A tyrosine on a strand, able both to pack and to form hydrogen bonds, is the most distinctive residue of this site, which also offers arginines and nonpolar side chains. The target is an RNA polymerase subunit H/Rpb5 C-terminal domain-containing protein from unclassified Candidatus Micrarchaeota.

Target sequence: MSEKNSEPTVHILVPKMEVASATDVEALCSKHGISIENLPRIRVTDHALIPIGPKVGDIIKVFRQSPTTGDESLYYRLVVE

Starting binder, an 80-residue minibinder: PKYSKKQILKTIDKKYKEILKTQKLDKEEEKDTKEMFDQLKEVVKKNDFDSEETLKKLEELLNEAENQYSIIVIVYYMLQ

The two are predicted to dock like this:
């Protein structure tokens, strides 16, 4: 692969991901009034999910931290076929 | 050559537009996605990929991706 010297590290851009708990899902639905059917989708085979190994029907929490401000945002995905 | 960094950058732009059309992103996530892709394109511009075969695989994986986080992970993986 390419040389890593002096290059911006893409590691900063890679968000942290985890499978949402039942409590997480309950909070998501109550806080925003969002039904699960309206969540953006991600395929169970998506390359981003390989380290996690989720199953169809899981909800994924995506933690994105701004490298500029340090602010953390939390997004959700429904795992589908 | 059919597989180049210029083509990868164009594919990232294309995938951004496709994701906006196919995902139900709120304004905050849409703005974050644009920021992520702008930064990702800078990473692509500043790095060398070691062969046309690597560029070919990167292009193929990016075209298959339907989610913005997959695109970031794919580029990260190919730079390892």
């Amino acid at each position: 692969m390419s040389e890593k010297n002096s290059e911006p590290t893409v590691h900063i851009l890679v968000p942290k991901m985890e499978v949402a708990s039942a409590t997480d899902v309950e909070a998501l639905c109550s806080k925003h009034g969002i039904s699960i059917e309206n969540l953006p989708r991600i395929r169970v085979t998506d390359h981003a999910l390989i380290p996690i190994g989720p199953k169809v029907g899981d909800i994924i929490k995506v933690f994105r931290q701004s490298p500029t401000t340090g602010d953390e945002s939390l997004y959700y995905r429904l795992v589908v076929e | 050559p059919k597989y180049s960094k210029k083509q990868i950058l164009k594919t990232i732009d294309k995938k951004y537009k496709e994701i906006l059309k196919t995902q139900k992103l709120d304004k905050e996530e849409e703005k974050d996605t644009k920021e992520m892709f702008d930064q990702l394109k800078e990473v692509v511009k500043k790095n060398d990929f070691d062969s046309e075969e690597t560029l070919k695989k990167l292009e193929e994986l990016l075209n298959e991706a339907e989610n913005q986080y997959s695109i970031i992970v794919i580029v990260y993986y190919m730079l390892q």

All structures and binding changes here are computed, not measured. Each variant is compared with the parent, the best design up to that point.

How would N47Y change the interaction with the target? Binder Asn47 sits in a loop and makes no steady contact.

Result: It likely wouldn't change the predicted interaction, and the parent stays. The modelled tyrosine finds no steady partner either, which probably explains the tie.

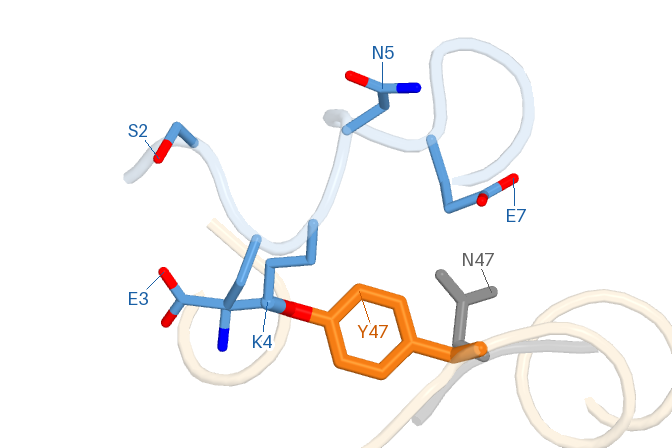
N47Y near target Lys4, Asn5 and Glu7, with the old side chain gray, the new one orange and target residues blue. Throughout, dashed lines are the polar contacts of just the one model drawn; the description keeps to bonds found in a majority of the models.

Imagine a binder differing from the parent only by L25A+L40Y+E66Q. How would its predicted affinity compare? Binder loop residues Leu25 and Glu66 respectively touch target Pro40 and form a salt bridge with target Arg43, while Leu40 in helix 2 rests on target Leu13.

Result: Predicted affinity is far lower, and no reliable pose emerges. Lost packing, a crowding ring or the missing charge could each be responsible.

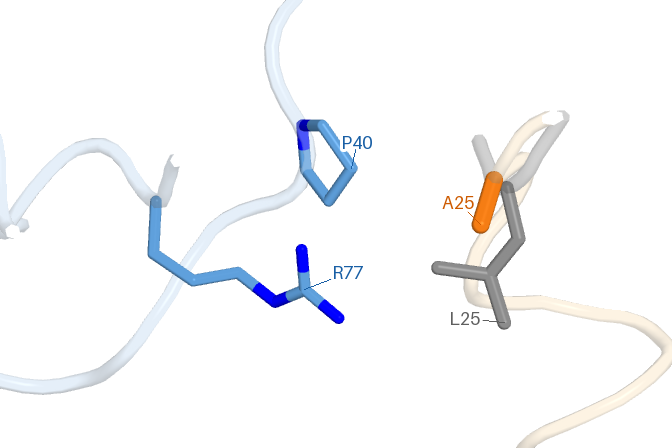
L25A with target Pro40 and Arg77.

Is the E29D+E35Y variant predicted to bind more tightly than the parent? In binder helix 2, Glu29 lies against target Tyr75 and pairs with target Arg77, while Glu35 pairs with target Arg64.

Result: No; predicted binding is much weaker, with the binder's placement uncertain. Aspartate is shorter and tyrosine uncharged, so both salt bridges may suffer.

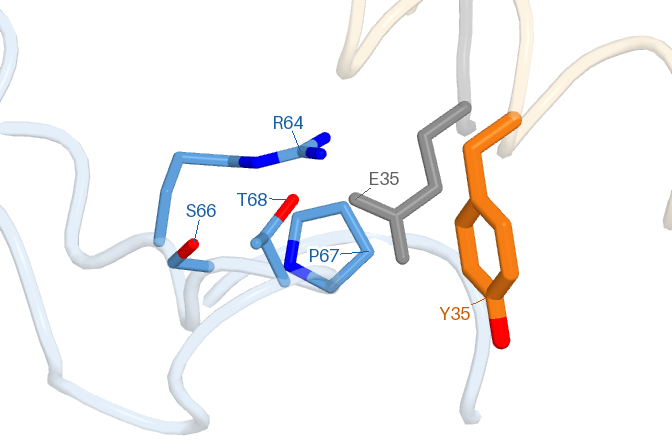
E35Y with target Arg64, Ser66, Pro67 and Thr68.

Suppose D26E+E29D+D32S were swapped in. Would that be an upgrade? Binder loop residue Asp26 grazes target Tyr75, Asp32 in helix 2 hydrogen-bonds to it, and Glu29 touches it while pairing with target Arg77.

Result: No, a large predicted downgrade, without a trustworthy pose. The shorter side chains at binder positions 29 and 32 may not reach their partners.

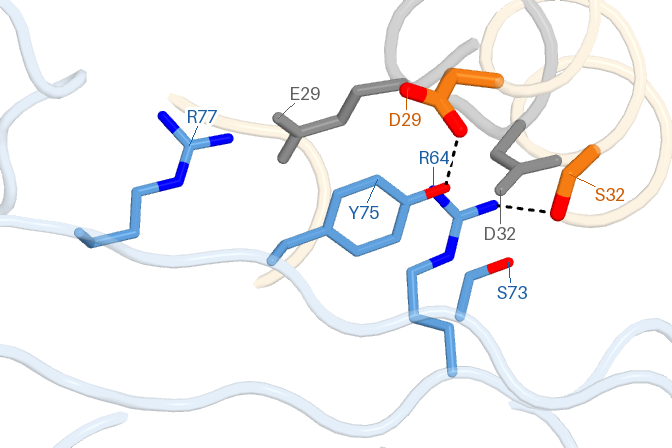
D32S and E29D with target Arg64, Ser73, Tyr75 and Arg77.

How does Q39L alter the interaction? Binder Gln39, in helix 2, lies against target Leu13 and Pro67.

Result: The predicted interaction is enhanced, and this variant becomes the parent. Leucine keeps the same partners, and binder Val43 now meets target Val10. A hydrocarbon side chain probably suits this nonpolar patch better than an amide, which is costly to pull from water.

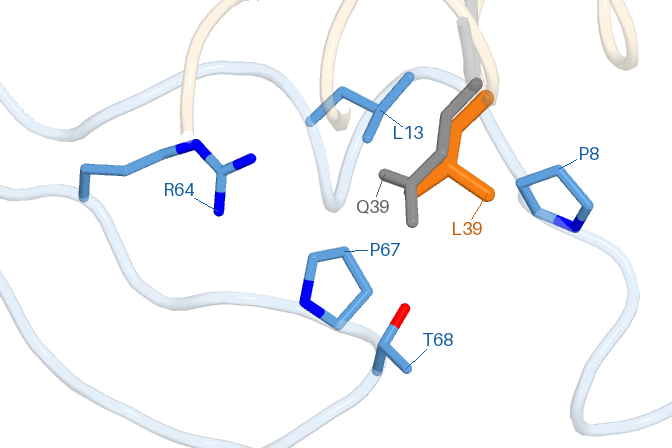
Q39L with target Leu13, Arg64 and Pro67.

What would E28L+E35R do to the interaction? In binder helix 2, Glu28 hydrogen-bonds to target Ser73, and Glu35 now bonds to target Ser66 and Thr68 as well as Arg64.

Result: It would weaken predicted binding greatly, leaving no dependable pose. Leucine cannot replace the side-chain hydrogen bond, and arginine may repel target Arg64.

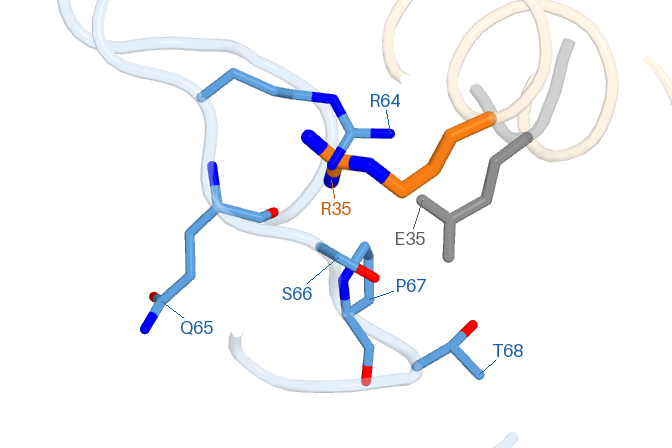
E35R, overlaid on the parent's pose, with target Arg64, Ser66 and Thr68.

Imagine the parent with E29Y+K46H+N67H. How would its computed affinity compare? Binder Glu29 pairs with target Arg77, Lys46 in helix 2 now touches target Glu7, and loop residue Asn67 touches target Ile42.

Result: Expected affinity is much lower, and the docking is unresolved. Losing the salt bridge is a plausible cause, though either histidine could contribute.

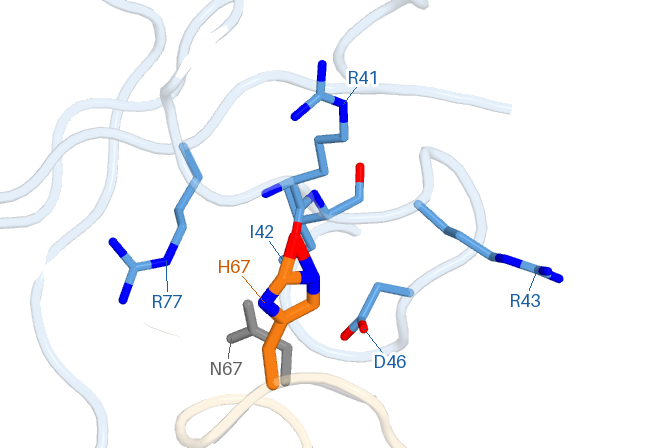
N67H with target Ile42, Arg43 and Asp46.

With E29P+L40A+Y69L, is predicted binding tighter than the parent's? Binder Glu29 meets target Tyr75 and Arg77, Leu40 meets target Leu13, and Tyr69 in helix 4 covers target Pro15, Met17 and Val62.

Result: No; modelled binding is far weaker, with no convincing pose. Proline removes a charge and may distort helix 2, while the other substitutions shrink the packing surface.

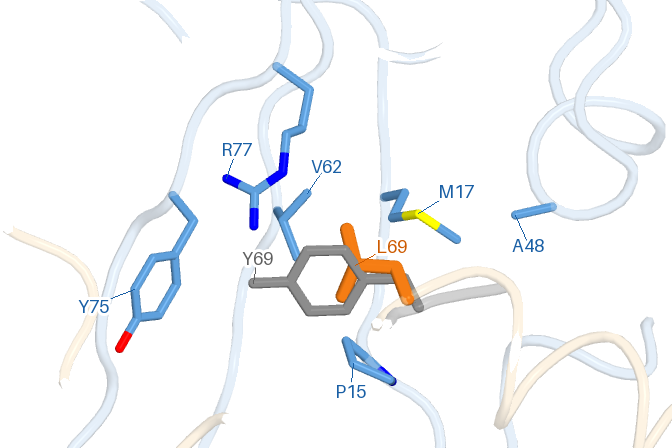
Y69L with target Pro15, Met17 and Val62.

Would swapping in K46H+I72W be an upgrade? Binder Lys46 touches target Glu7, and Ile72 in helix 4 nestles against target Leu13 and Val14.

Result: No, a steep predicted downgrade, and the pose is in doubt. Tryptophan may be too bulky here, but K46H also occurs in an earlier losing variant and cannot be excused.

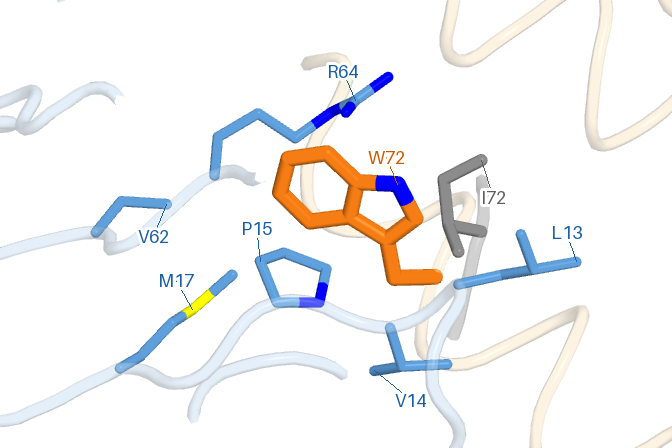
I72W with target Leu13, Val14 and Pro15.

How does N47Y+V73A alter the interaction? Binder Asn47 still lacks a steady partner, and Val73 in helix 4 touches target Ala48.

Result: The computed interaction is enhanced, and both substitutions enter the parent. Binder Ala73 contacts target His47 and Ala48, while Tyr47 only brushes target Glu7. Binder Asn67 trades target Ile42 for a hydrogen bond to target Asp46, and binder Gln68 loses its bond to target Arg77.

The smaller alanine may let helix 4 settle closer. Since N47Y alone made little difference earlier, V73A is the likelier cause, though it is not tested by itself.

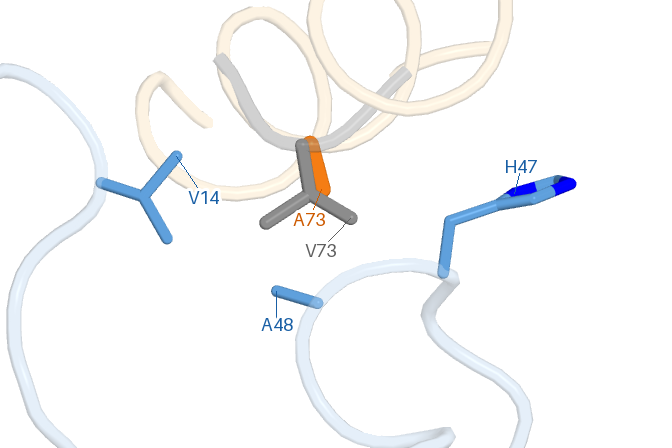
V73A with target Val14, His47 and Ala48.

How would E35K+L61M+Q80R change the interaction? Binder Glu35 engages target Arg64, Ser66 and Thr68, Leu61 in helix 3 skims target His47, and terminal Gln80 has no steady contact.

Result: It would sharply weaken predicted binding, and no credible pose remains. Charge reversal beside target Arg64 is the leading suspect, since the other positions make little contact.

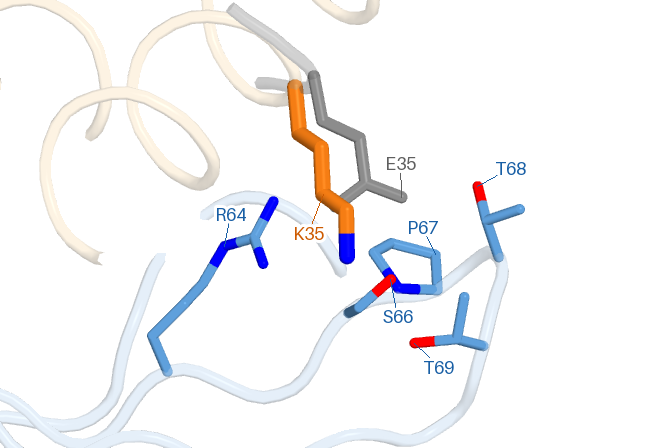
E35K, overlaid on the parent's pose, with target Arg64, Ser66 and Thr68.

Picture a version carrying E29R+M36L+I74K. How would its modelled affinity compare? Binder Glu29 pairs with target Arg77, Met36 in helix 2 leans on target Arg64, and Ile74 in helix 4 touches target His47.

Result: Predicted affinity is far lower, with no clear placement. Arginine facing arginine could repel, and the other substitutions may disturb packing.

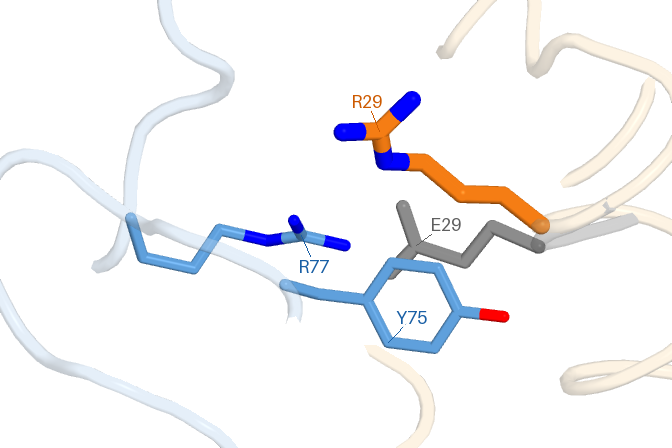
E29R, overlaid on the parent's pose, with target Tyr75 and Arg77.

Is E28D+E35D+Y69Q expected to bind more tightly than the parent? Binder Glu28 bonds to target Ser73, Glu35 to target Arg64, Ser66 and Thr68, and Tyr69 covers target Pro15, Met17 and Val62.

Result: No; binding is predicted to be much weaker, and the pose is unreliable. The aspartates keep the charge but may fall short, and glutamine is probably a poor cover for a nonpolar patch.

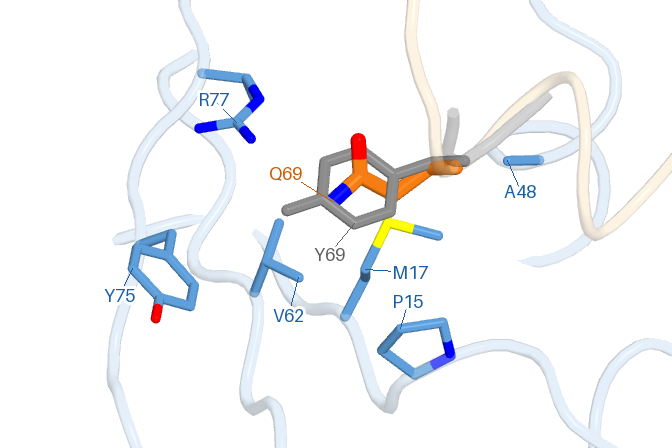
Y69Q with target Pro15, Met17 and Val62.

Suppose V44I+D48K+Y77K went in. Is that an upgrade? Binder Val44 in helix 2 and loop residue Asp48 make no steady contact, while Tyr77 in helix 4 lightly touches target His47, Ile50 and Pro51.

Result: Yes, a predicted upgrade, and all three are carried forward. None of the new side chains holds a steady contact, but binder Leu40 and Val75 now reach target Val10, and binder Glu28 gains a backbone hydrogen bond with target Tyr75. The effect seems indirect, and the contacts do not show which substitution causes it.

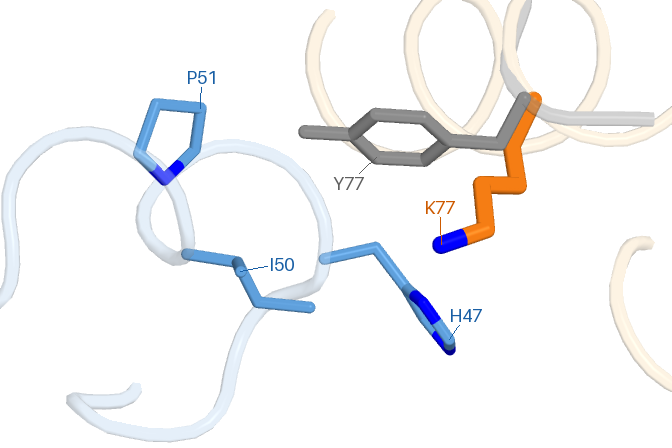
Y77K with target His47, Ile50 and Pro51.

How does E35D+N67E+I74P alter the interaction? Binder Glu35 pairs with target Arg64, Asn67 hydrogen-bonds to target Asp46, and Ile74 rests on target His47.

Result: The modelled interaction is greatly diminished, with no settled pose. Aspartate shortens the reach, glutamate may repel target Asp46, and proline may break helix 4.

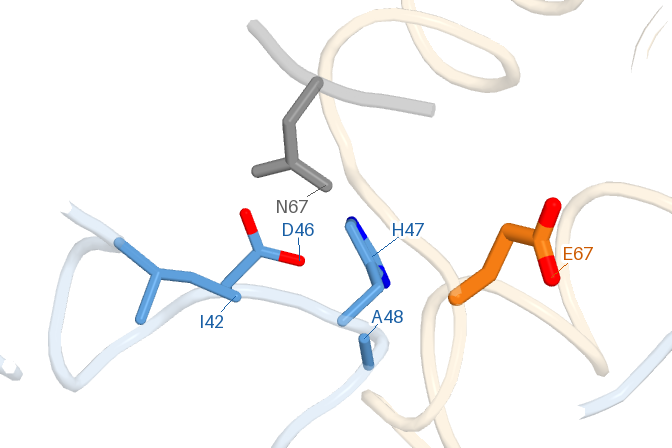
N67E, overlaid on the parent's pose, with target Ile42, Asp46 and His47.

What would E35Q+L40M+L79Y do to the interaction? Binder Glu35 engages target Arg64, Ser66 and Thr68, Leu40 touches target Val10 and Leu13, and Leu79 in helix 4 grazes target Val10.

Result: It would weaken predicted binding substantially, so the parent stays. Binder Gln35 hydrogen-bonds to target Arg64 and Thr68 and touches Pro67, but forms no salt bridge. Binder Met40 only skims target Leu13, and binder Val75 loses target Val10. These losses apparently outweigh binder Tyr79's packing against target Asn5, Glu7 and Val10.

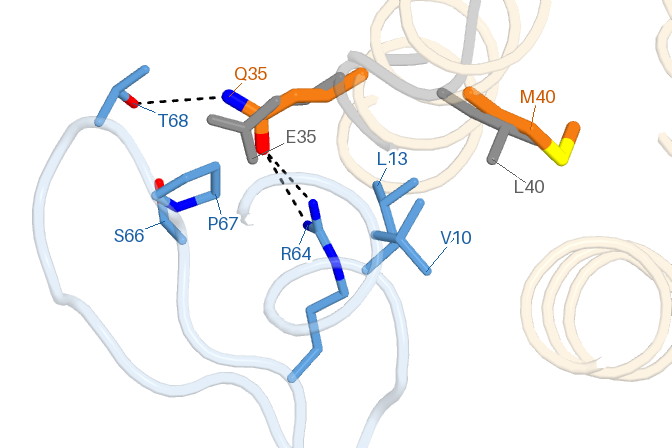
E35Q and L40M with target Val10, Leu13, Arg64 and Thr68.

The best design carries Q39L+V44I+N47Y+D48K+V73A+Y77K. It is predicted to bind far better than the start, with a confidently modelled interface.

Final binder: PKYSKKQILKTIDKKYKEILKTQKLDKEEEKDTKEMFDLLKEVIKKYKFDSEETLKKLEELLNEAENQYSIIAIVYKMLQ

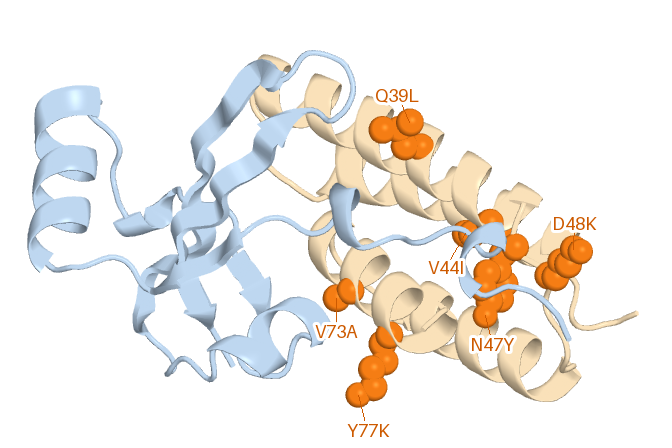
The whole final complex, target pale blue and binder pale orange, with side chains that differ from the start as orange spheres.

The predictions favor acidic side chains facing the target's strands. Binder Glu29, Glu35 and Glu66 pair with target Arg77, Arg64 and Arg43 respectively, while binder Glu28 and Asp32 hydrogen-bond to target Ser73 and Tyr75. Binder Asn67 and Ser70 supply neutral hydrogen-bonding groups for target Asp46.

They also favor nonpolar cover for target Val10, Leu13 and Val14, provided by binder Leu39, Leu40, Val43, Ile72, Val75 and Tyr76. Leucine over glutamine at binder position 39 is the one gain traced to a single substitution. Binder Tyr69 lays a broad ring over target Pro15, Met17 and Val62, and a small residue at binder position 73 seems to suit target His47 and Ala48.

The changes to avoid appear to be shortening, neutralizing or reversing binder Glu29 and Glu35, replacing Leu40 or Tyr69, enlarging Ile72, and putting proline in the contacting helices. These cautions are inferences, because each comes from variants with several substitutions.